Side-chain replacements in an antibody against ribosomal protein bS16

The target was small ribosomal subunit protein bS16 from Buchnera aphidicola subsp. Acyrthosiphon pisum.

Target sequence: MVKIRLARYGTKKRPFYKLVVADSRFSRNGRFIERLGYFNPIAKGKSEILKLNLERIEHWTNQGAQMSERTKKLIKQKR

Starting antibody Fv, with the heavy (HC) and light (LC) chains each numbered sequentially: VH: EVQLQQSGAEIVRSGASVKLSCAASGFPITKLFIHWVKQRPEQGLEWIGWIDPETGFTAYAPKFQGKATMTADTSSNTAYLQLSRLTSEDTAVYFCNGYRYLSGGKYARYWGQGTTLTVSS VL: DVLMTQTPLSLPVSLGDQASISCRSSQSLLNHLGDNLLEWYLQKPGQSPKLLIYKASNRYSGVPDRFSGSGSGTDFTLKISRVEAEDLGVYYCFQGFNRTQTFGGGTKLEIK

In silico complex, binder last:
């Protein structure tokens, strides 16, 4: 299954996520096919909270990629 | 203008393999998803699979797993379909098409002209 | 896999008639972004398929406005308001919803 999801990065108290497209055969928080953006839930000041490559996201979804509920909510905010 | 030019007709013996090509011009193949489609004589369209040349990732219809192998060569801007262990059931026209996202949810599809494969005994 | 069922298999018409072709999927084609991932194609003898409608209801560039698509979820319809000779051929629906994609069986539009 090809899925668009958030992959956790950052530190214990400063989480940072990459939005990735991955195959379910890959390790869960490891390998992915392509990075589609990032989400910094504690961004302040000039730092962007959410950055998405909408072109590649729509490209993958139009080829049958699924997405998690959290990912769906984030993408709809930016659409 | 994006064009997909497919390789010429092939006649191949049963049991052999063949590699069909789909060359893109006017646009980088890395910005396309390449689909392959089979059509047996006087029959409907069958989806074989797609490849994303940018990442190398592929998806295949179940009946074509083990039969078909899709690859892409970005330096020649060409996608390939390899078919193995050919039988008379592989006699068909094979089409490629390129999917290109445009903007605002719109996209384009560019079809090649098709390659006729004939499998002889 | 998603099964795609087209009806009718053959649709005889007179030029100028309205034509209607049905496509039903075994599961919803509505994706997480609210798009129905269904396409309609026309293939004339000896030619590659040509895209007519994408995302169930959007006419592709250069397609005459006598073609319209409708439906959502599992039930989809292609309509031709006034059939012309250039519209004759075989129509296919196609689902792009999941990783393993599927064509319908085809509907031949032909003269009575």
């Amino acid at each position: 299954m090809v899925k668009i999801r958030l992959a956790r990065y950052g530190t214990k108290k400063r989480p940072f996520y990459k939005l990735v497209v991955a195959d379910s055969r890959f390790s869960r928080n490891g390998r992915f096919i392509e990075r589609l953006g990032y989400f910094n839930p504690i961004a302040k000041g000039k730092s962007e909270i959410l950055k998405l490559n909408l072109e590649r996201i729509e490209h993958w979804t139009n080829q049958g990629a699924q997405m998690s509920e959290r990912t769906k909510k984030l993408i709809k905010q930016k659409r | 203008e994006v064009q997909l030019q497919q390789s010429g007709a092939e006649i191949v013996r049963s049991g052999a393999s063949v590699k069909l090509s789909c060359a893109a011009s006017g646009f980088p193949i890395t910005k396309l998803f390449i689909h392959w489609v089979k059509q047996r004589p006087e029959q409907g369209l069958e989806w074989i699979g797609w490849i994303d040349p940018e990442t190398g990732f592929t998806a295949y219809a179940p009946k074509f797993q083990g039969k078909a192998t899709m690859t892409a060569d970005t330096s020649s801007n060409t996608a390939y379909l390899q078919l193995s262990r050919l039988t008379s059931e592989d006699t068909a026209v094979y089409f490629c098409n390129g999917y290109r996202y445009l903007s605002g949810g719109k996209y384009a599809r560019y079809w090649g002209q098709g390659t006729t494969l004939t499998v002889s005994s | 896999d998603v099964l795609m069922t087209q009806t009718p298999l053959s649709l005889p018409v007179s030029l100028g008639d309205q034509a209607s072709i049905s496509c039903r999927s075994s599961q919803s084609l509505l994706n997480h972004l609210g798009d129905n991932l269904l396409e309609w194609y026309l293939q004339k003898p000896g030619q590659s398929p040509k895209l007519l409608i994408y995302k169930a209801s959007n006419r592709y560039s250069g397609v005459p406005d006598r073609f319209s698509g409708s439906g959502s979820g599992t039930d989809f319809t292609l309509k031709i308001s006034r059939v012309e000779a250039e519209d004759l051929g075989v129509y296919y629906c196609f689902q792009g919803f999941n990783r393993t994609q599927t064509f319908g069986g085809g509907t031949k539009l032909e003269i009575k």

Every structure and every effect on binding described here was predicted by computation, and none was measured.

The first variant carried HC Phe57Tyr, and with this replacement the antibody was predicted to bind more tightly. In CDR-H2, the phenylalanine had rested against target Val2, Ile33 and Trp60. Tyrosine kept that packing and added a hydrogen bond to target Asp23, so its hydroxyl probably made use of a polar partner beside the hydrophobic patch. This variant became the working design.

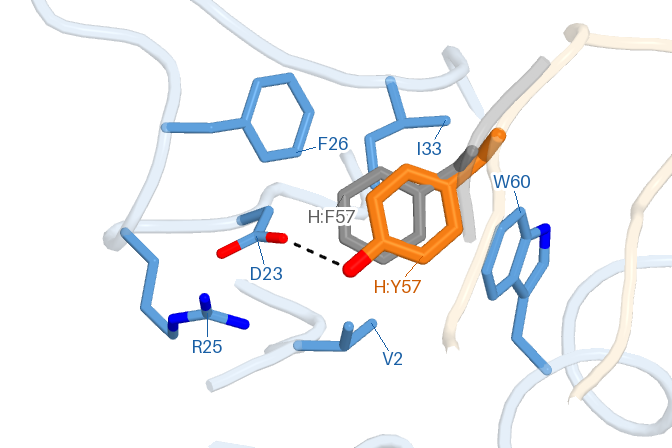
HC Phe57Tyr, with the old side chain in gray, the new one in orange, and target residues including Val2, Asp23, Ile33 and Trp60 in blue. In every panel, a dashed line is a polar contact in that particular model; the description keeps to bonds found in a majority of the models.

Against the working design, HC Tyr107Trp likely tied on predicted binding. Either ring at this CDR-H3 position lay against target Asn62, and the larger indole found no further partner. A salt bridge appeared elsewhere, between HC Lys31 and target Glu55, without evident benefit. Tyrosine was kept.

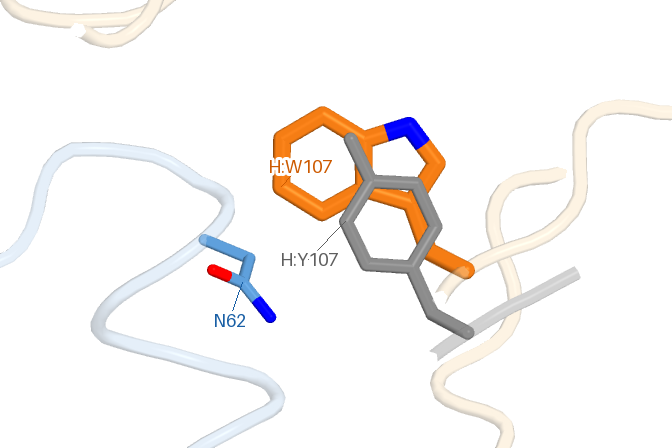
HC Tyr107Trp beside target Asn62.

In the variant combining LC Asn31Gln and LC Leu37Thr, modelled recognition of the target was intact. Within CDR-L1, glutamine only grazed target Thr61, as asparagine had, while the shorter threonine gave up leucine's packing on target Asn62. That contact seemed dispensable, at least in this pairing. Neither replacement was carried forward.

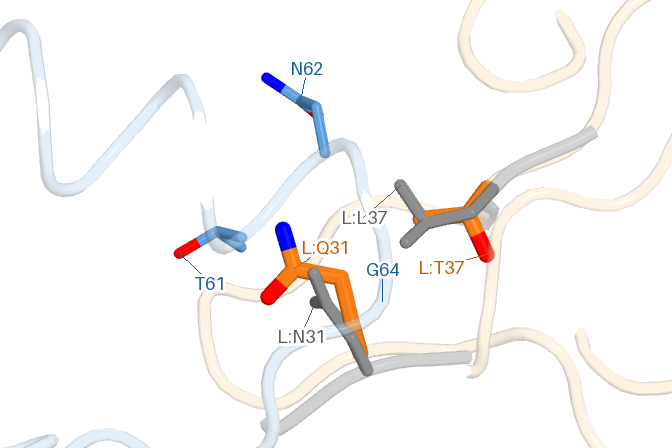
LC Asn31Gln and LC Leu37Thr with target Thr61, Asn62 and Gly64.

For HC His35Gln, the prediction was a neutral change. Histidine at this CDR-H1 position had formed a hydrogen bond with target Gln63, whereas glutamine hardly reached it. The bond apparently contributed little on its own, perhaps because polar groups must give up water to pair with each other. The working design kept histidine.

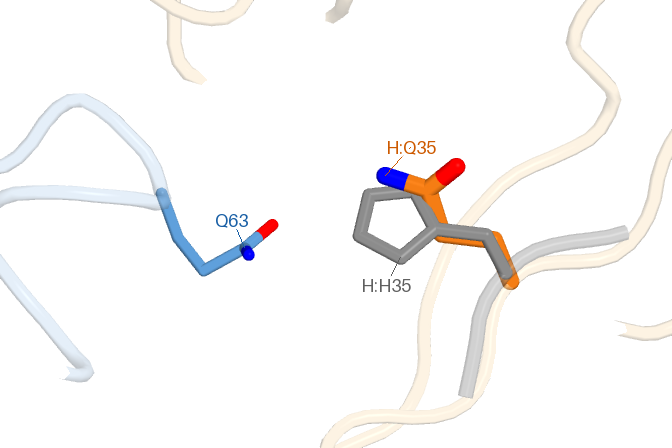
HC His35Gln beside target Gln63.

With HC Asp52Lys in place, the antibody was expected to bind far more loosely. The CDR-H2 aspartate had formed a salt bridge with target Arg56, despite lying near the similarly charged target Glu34. The lysine variant could not be placed reliably on the target, so its contacts were unknown. A plausible inference was that reversing the charge turned attraction to the arginine into repulsion. Aspartate stayed.

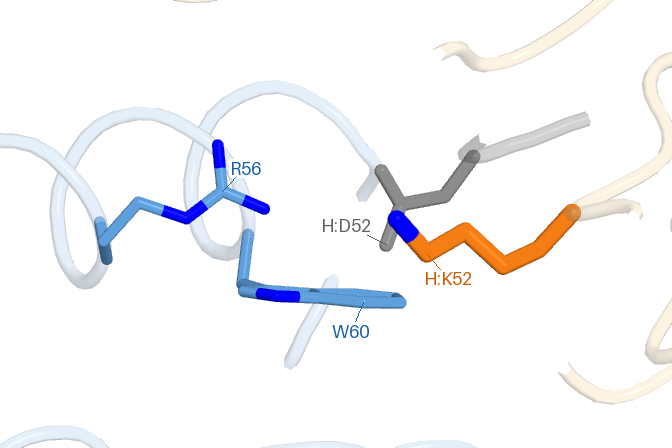
HC Asp52Lys with target Arg56 and Trp60.

The pair LC Leu33Phe and LC Phe97Trp likely beat the working design on computed binding. In CDR-L1, leucine had contacted target Thr61 and Met67, and phenylalanine also reached target Ile75 and Arg79. In CDR-L3, tryptophan lay against target Gln66 like its predecessor, and the salt bridge from HC Lys31 to target Glu55 appeared again. Fuller coverage of a largely nonpolar surface may have helped, although leucine had reached the same residues in the starting model and neither replacement was tested alone. Both entered the working design.

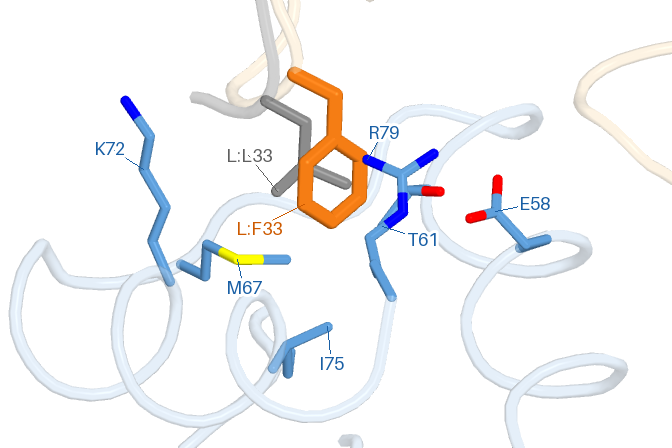
LC Leu33Phe among target Thr61, Met67, Ile75 and Arg79.

In the variant with HC Asp52Leu and LC Gly96Tyr, predicted recognition was poorer. Leucine packed against target Trp60 but could not sustain the salt bridge to target Arg56. In CDR-L3, tyrosine leaned on target Asn62, and glycine's backbone hydrogen bond to target Gly64 disappeared. HC Tyr101 gained a hydrogen bond to target Glu58, while HC Lys31, Glu54 and Thr55 lost contacts. The new interactions apparently did not repay the old ones, though the cost could not be assigned to either replacement. Both were dropped.

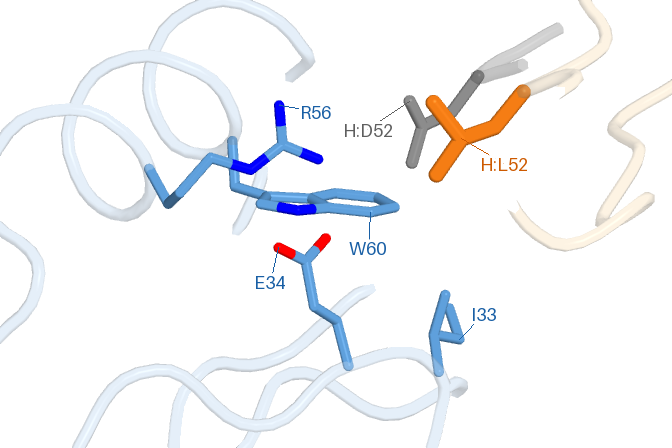
HC Asp52Leu with target Ile33, Glu34, Arg56 and Trp60.

LC Gly96Thr amounted to a neutral change in the predictions. Threonine preserved the backbone hydrogen bond to target Gly64 and added a bond to the backbone of target Asn62. Nearby, LC Gln101 switched its hydrogen bond from the backbone of target Gln63 to the side chain. The position thus seemed to have room for a small side chain without rewarding it, and glycine remained.

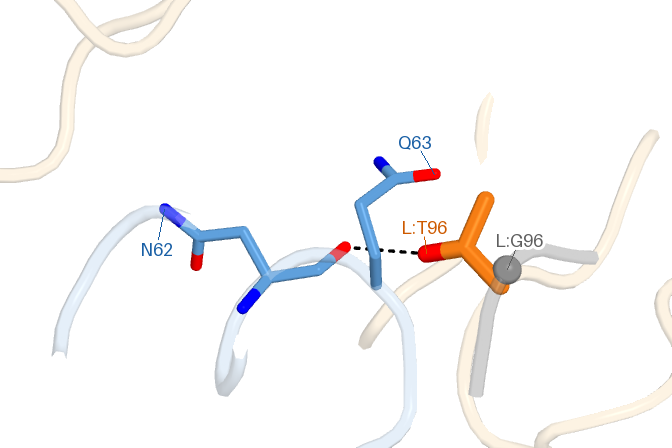
LC Gly96Thr beside target Asn62 and Gln63.

Once HC Glu54Leu was introduced, the antibody was predicted to hold the target more tightly. The CDR-H2 glutamate had packed against target Arg56, whereas leucine merely brushed that residue and target Glu34, so the contacts did not explain the gain. One possibility was that removing a negative charge near HC Asp52 and target Glu34 eased repulsion. Leucine joined the working design.

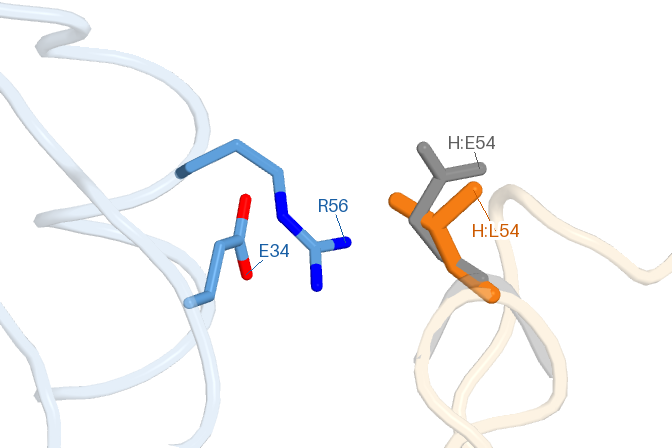
HC Glu54Leu with target Glu34 and Arg56.

Against that design, HC Tyr57Gly likely lost by a wide margin on predicted binding. Removing the side chain erased the packing on target Val2, Ile33 and Trp60 and the hydrogen bond to target Asp23. The antibody shifted, forming some new contacts but separating HC Phe33 and HC Trp50 from target Trp60. This suggested that the ring helped seat the surrounding interface, and tyrosine was retained.

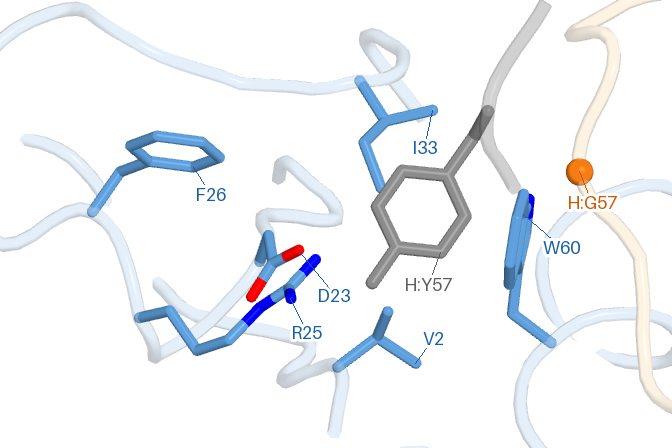
HC Tyr57Gly with target Val2, Asp23, Ile33 and Trp60.

In the variant pairing HC Leu54Pro with LC Asn31Phe, computed recognition was about as before. Proline, uncharged like leucine, only skimmed target Arg56. Phenylalanine spread over target Thr61, Gly64, Ala65 and Gln66, where asparagine had made little contact. However, LC His32 lost a hydrogen bond to target Lys72, LC Phe33 left target Thr61, and HC Thr55 left target Glu34. Gains and losses may have cancelled, and the working design was unchanged.

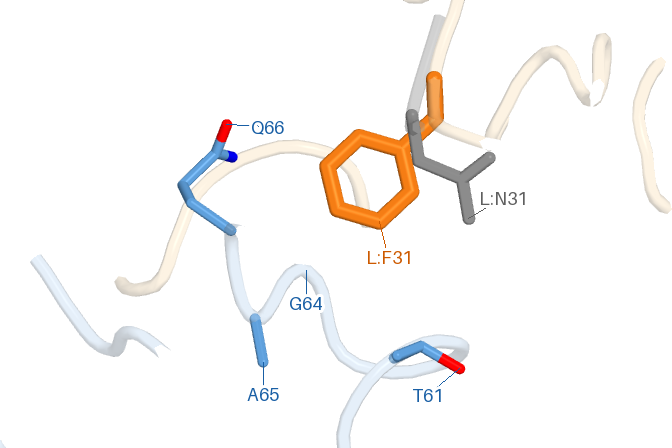
LC Asn31Phe with target Thr61, Gly64, Ala65 and Gln66.

For HC Phe33Glu, the prediction was a large setback. This CDR-H1 ring had nestled against target His59, Trp60 and Gln63, and with glutamate no dependable arrangement of the complex emerged. Burying a negative charge against those residues was probably costly. The replacement was discarded.

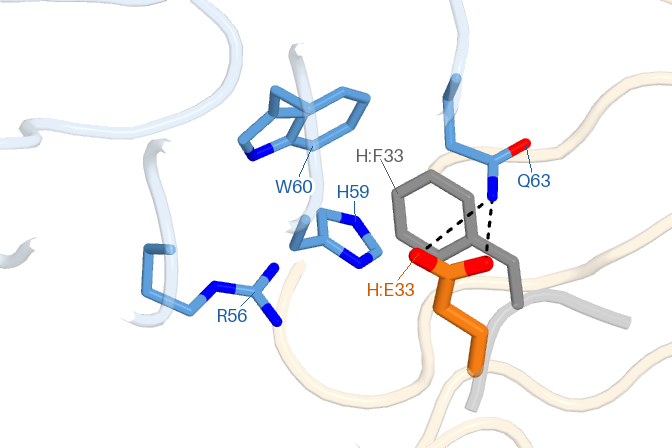
HC Phe33Glu with target Arg56, His59, Trp60 and Gln63.

With HC Phe33Asn, the antibody was expected to bind much as before. Asparagine exchanged the ring's packing for hydrogen bonds to target His59 and Gln63, while HC Tyr99 lost its bond to target Asn62. Since a neutral polar residue could serve here, glutamate had more likely suffered from its charge or shape than from lacking a ring. Phenylalanine stayed in the working design.

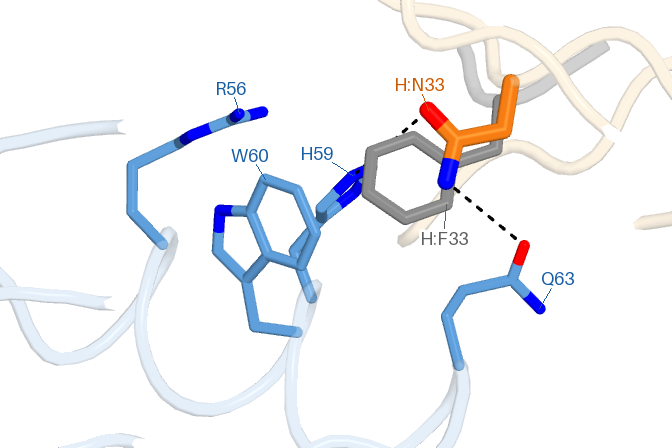
HC Phe33Asn with target Arg56, His59, Trp60 and Gln63.

HC Tyr57Asn likely fell far behind the working design on modelled binding. Asparagine made only glancing contact with target Trp60 and none of tyrosine's other interactions. The antibody moved, bringing HC Trp50 against target His59 and Gln63 while HC Phe33 and HC His35 lost their hold on target Gln63. A short polar group apparently could not stand in for the ring at this site, and it was not kept.

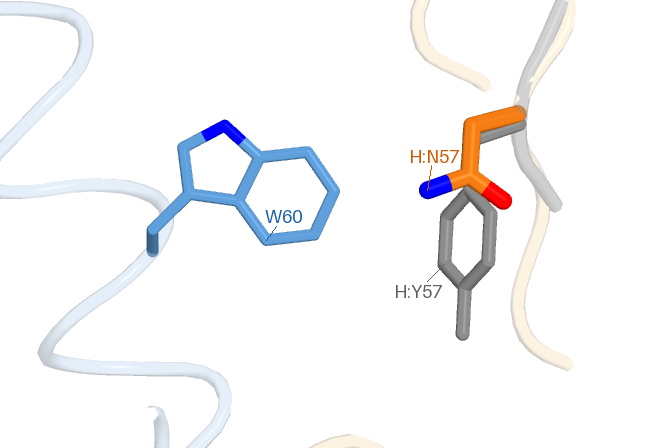
HC Tyr57Asn near target Trp60, with the previous antibody superimposed on the new pose.

In the variant with LC Phe33Tyr and LC Trp97Tyr, predicted recognition was better. LC Tyr33 kept the packing on target Thr61, Met67 and Arg79, let go of target Ile75, and formed a hydrogen bond with target Glu58. LC Tyr97 still lay against target Gln66 but bonded to it through the side chain, where tryptophan had used its backbone. Elsewhere, HC Tyr99 moved its hydrogen bond from target Asn62 to the backbone of target His59, and LC His32 lost a bond to target Met67. Rings bearing hydroxyls plausibly suited these partly polar surfaces, though their separate contributions were unknown. Both were carried forward.

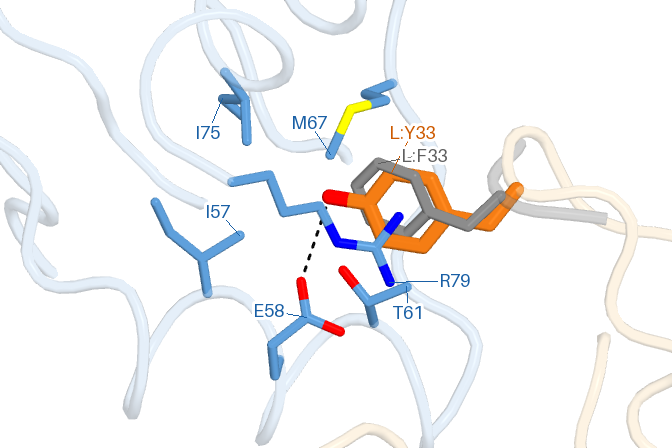
LC Phe33Tyr among target Glu58, Thr61, Met67, Ile75 and Arg79.

HC Tyr57Val together with HC Leu102Phe was computed to be a major setback. Valine still touched target Ile33 and Trp60 but no longer reached target Val2 or Asp23. At HC position 102, in CDR-H3, neither side chain made lasting contact with the target. Losing tyrosine was the likelier cause, given the earlier single replacements there, although this pair could not prove it. Neither was adopted.

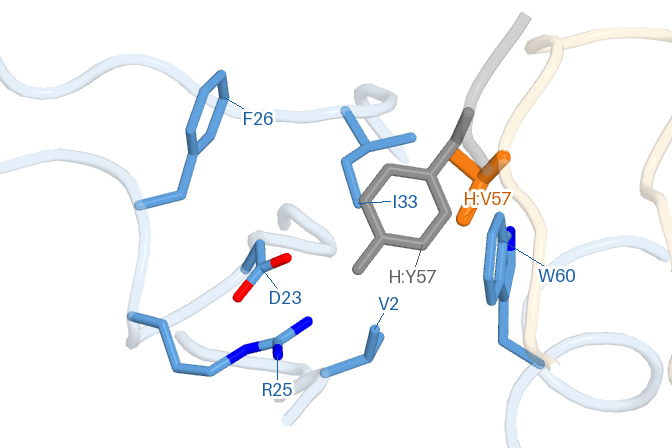
HC Tyr57Val with target Val2, Asp23, Ile33 and Trp60.

When HC Tyr57Val was combined with LC Asn98Gly, the antibody was predicted to bind much more loosely. Of tyrosine's partners, valine retained only target Trp60. The CDR-L3 glycine made a backbone hydrogen bond to target Asn62, where asparagine had had no stable contact, but HC Phe33 lost its packing on target Trp60 and Gln63, and HC His35 lost its hydrogen bond. Hydrophobic character alone again seemed insufficient at HC position 57. The working design stood.

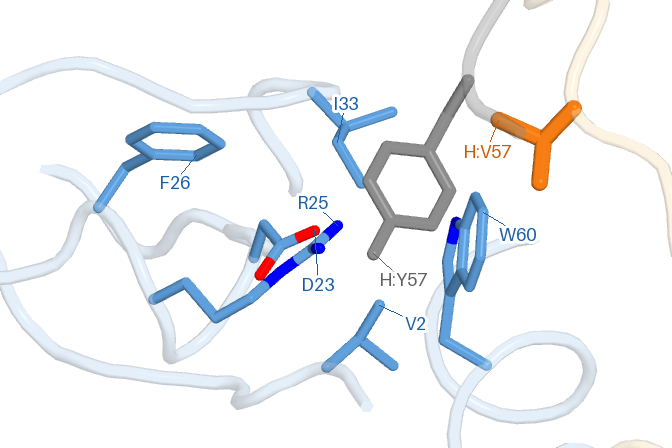
HC Tyr57Val, from the variant that included LC Asn98Gly, with target Val2, Asp23, Ile33 and Trp60.

Against the working design, HC Tyr57Asn with LC Gln101His likely lost heavily on predicted binding. The tyrosine had covered the patch around target Trp60, and the CDR-L3 glutamine had bonded to the backbone of target Gln63. The new complex was too uncertain for its contacts to be read. Asparagine had already been damaging alone, so little could be inferred about histidine, and both were set aside.

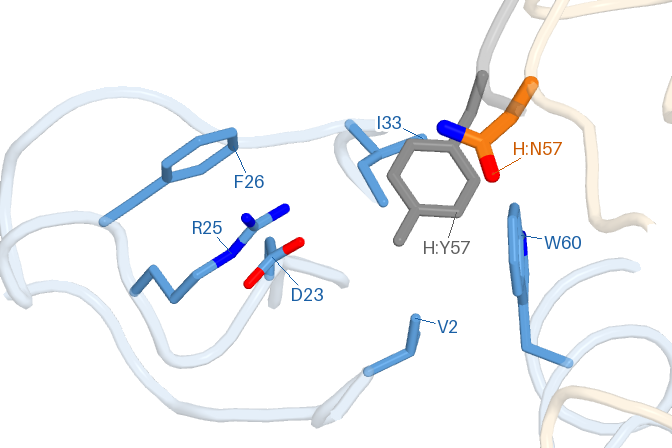
HC Tyr57Asn with target Val2, Asp23, Ile33 and Trp60.

The best design overall carried HC Glu54Leu, HC Phe57Tyr, LC Leu33Tyr and LC Phe97Tyr relative to the start. It was predicted to bind far better than the starting antibody, and its interface was modelled with moderate confidence.

Final sequences: VH: EVQLQQSGAEIVRSGASVKLSCAASGFPITKLFIHWVKQRPEQGLEWIGWIDPLTGYTAYAPKFQGKATMTADTSSNTAYLQLSRLTSEDTAVYFCNGYRYLSGGKYARYWGQGTTLTVSS VL: DVLMTQTPLSLPVSLGDQASISCRSSQSLLNHYGDNLLEWYLQKPGQSPKLLIYKASNRYSGVPDRFSGSGSGTDFTLKISRVEAEDLGVYYCFQGYNRTQTFGGGTKLEIK

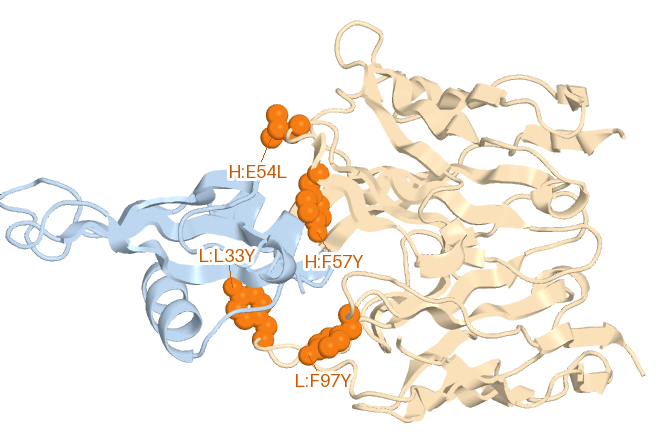
The final complex, with the target in pale blue, the antibody in pale orange, and side chains that differed from the start as orange spheres.

Above all, the predictions favored an aromatic ring at HC position 57 over target Val2, Ile33 and Trp60, preferably tyrosine, which also bonded to target Asp23. They favored aspartate at HC position 52 opposite target Arg56, and uncharged leucine over glutamate at HC position 54. HC position 33, facing target His59 and Gln63, accepted either phenylalanine or asparagine. Tyrosines at LC positions 33 and 97 were preferred as a pair, combining packing with hydrogen bonds to target Glu58 and Gln66, while glycine or threonine at LC position 96 preserved the backbone bond to target Gly64.

The predictions argued against small side chains at HC position 57, a positive charge at HC position 52, a negative charge at HC position 33, and the combination of HC Leu52 with LC Tyr96. Extra bulk or an extra contact often brought nothing. What they generally favored was keeping the aromatic packing intact while meeting the target's polar groups at its edges.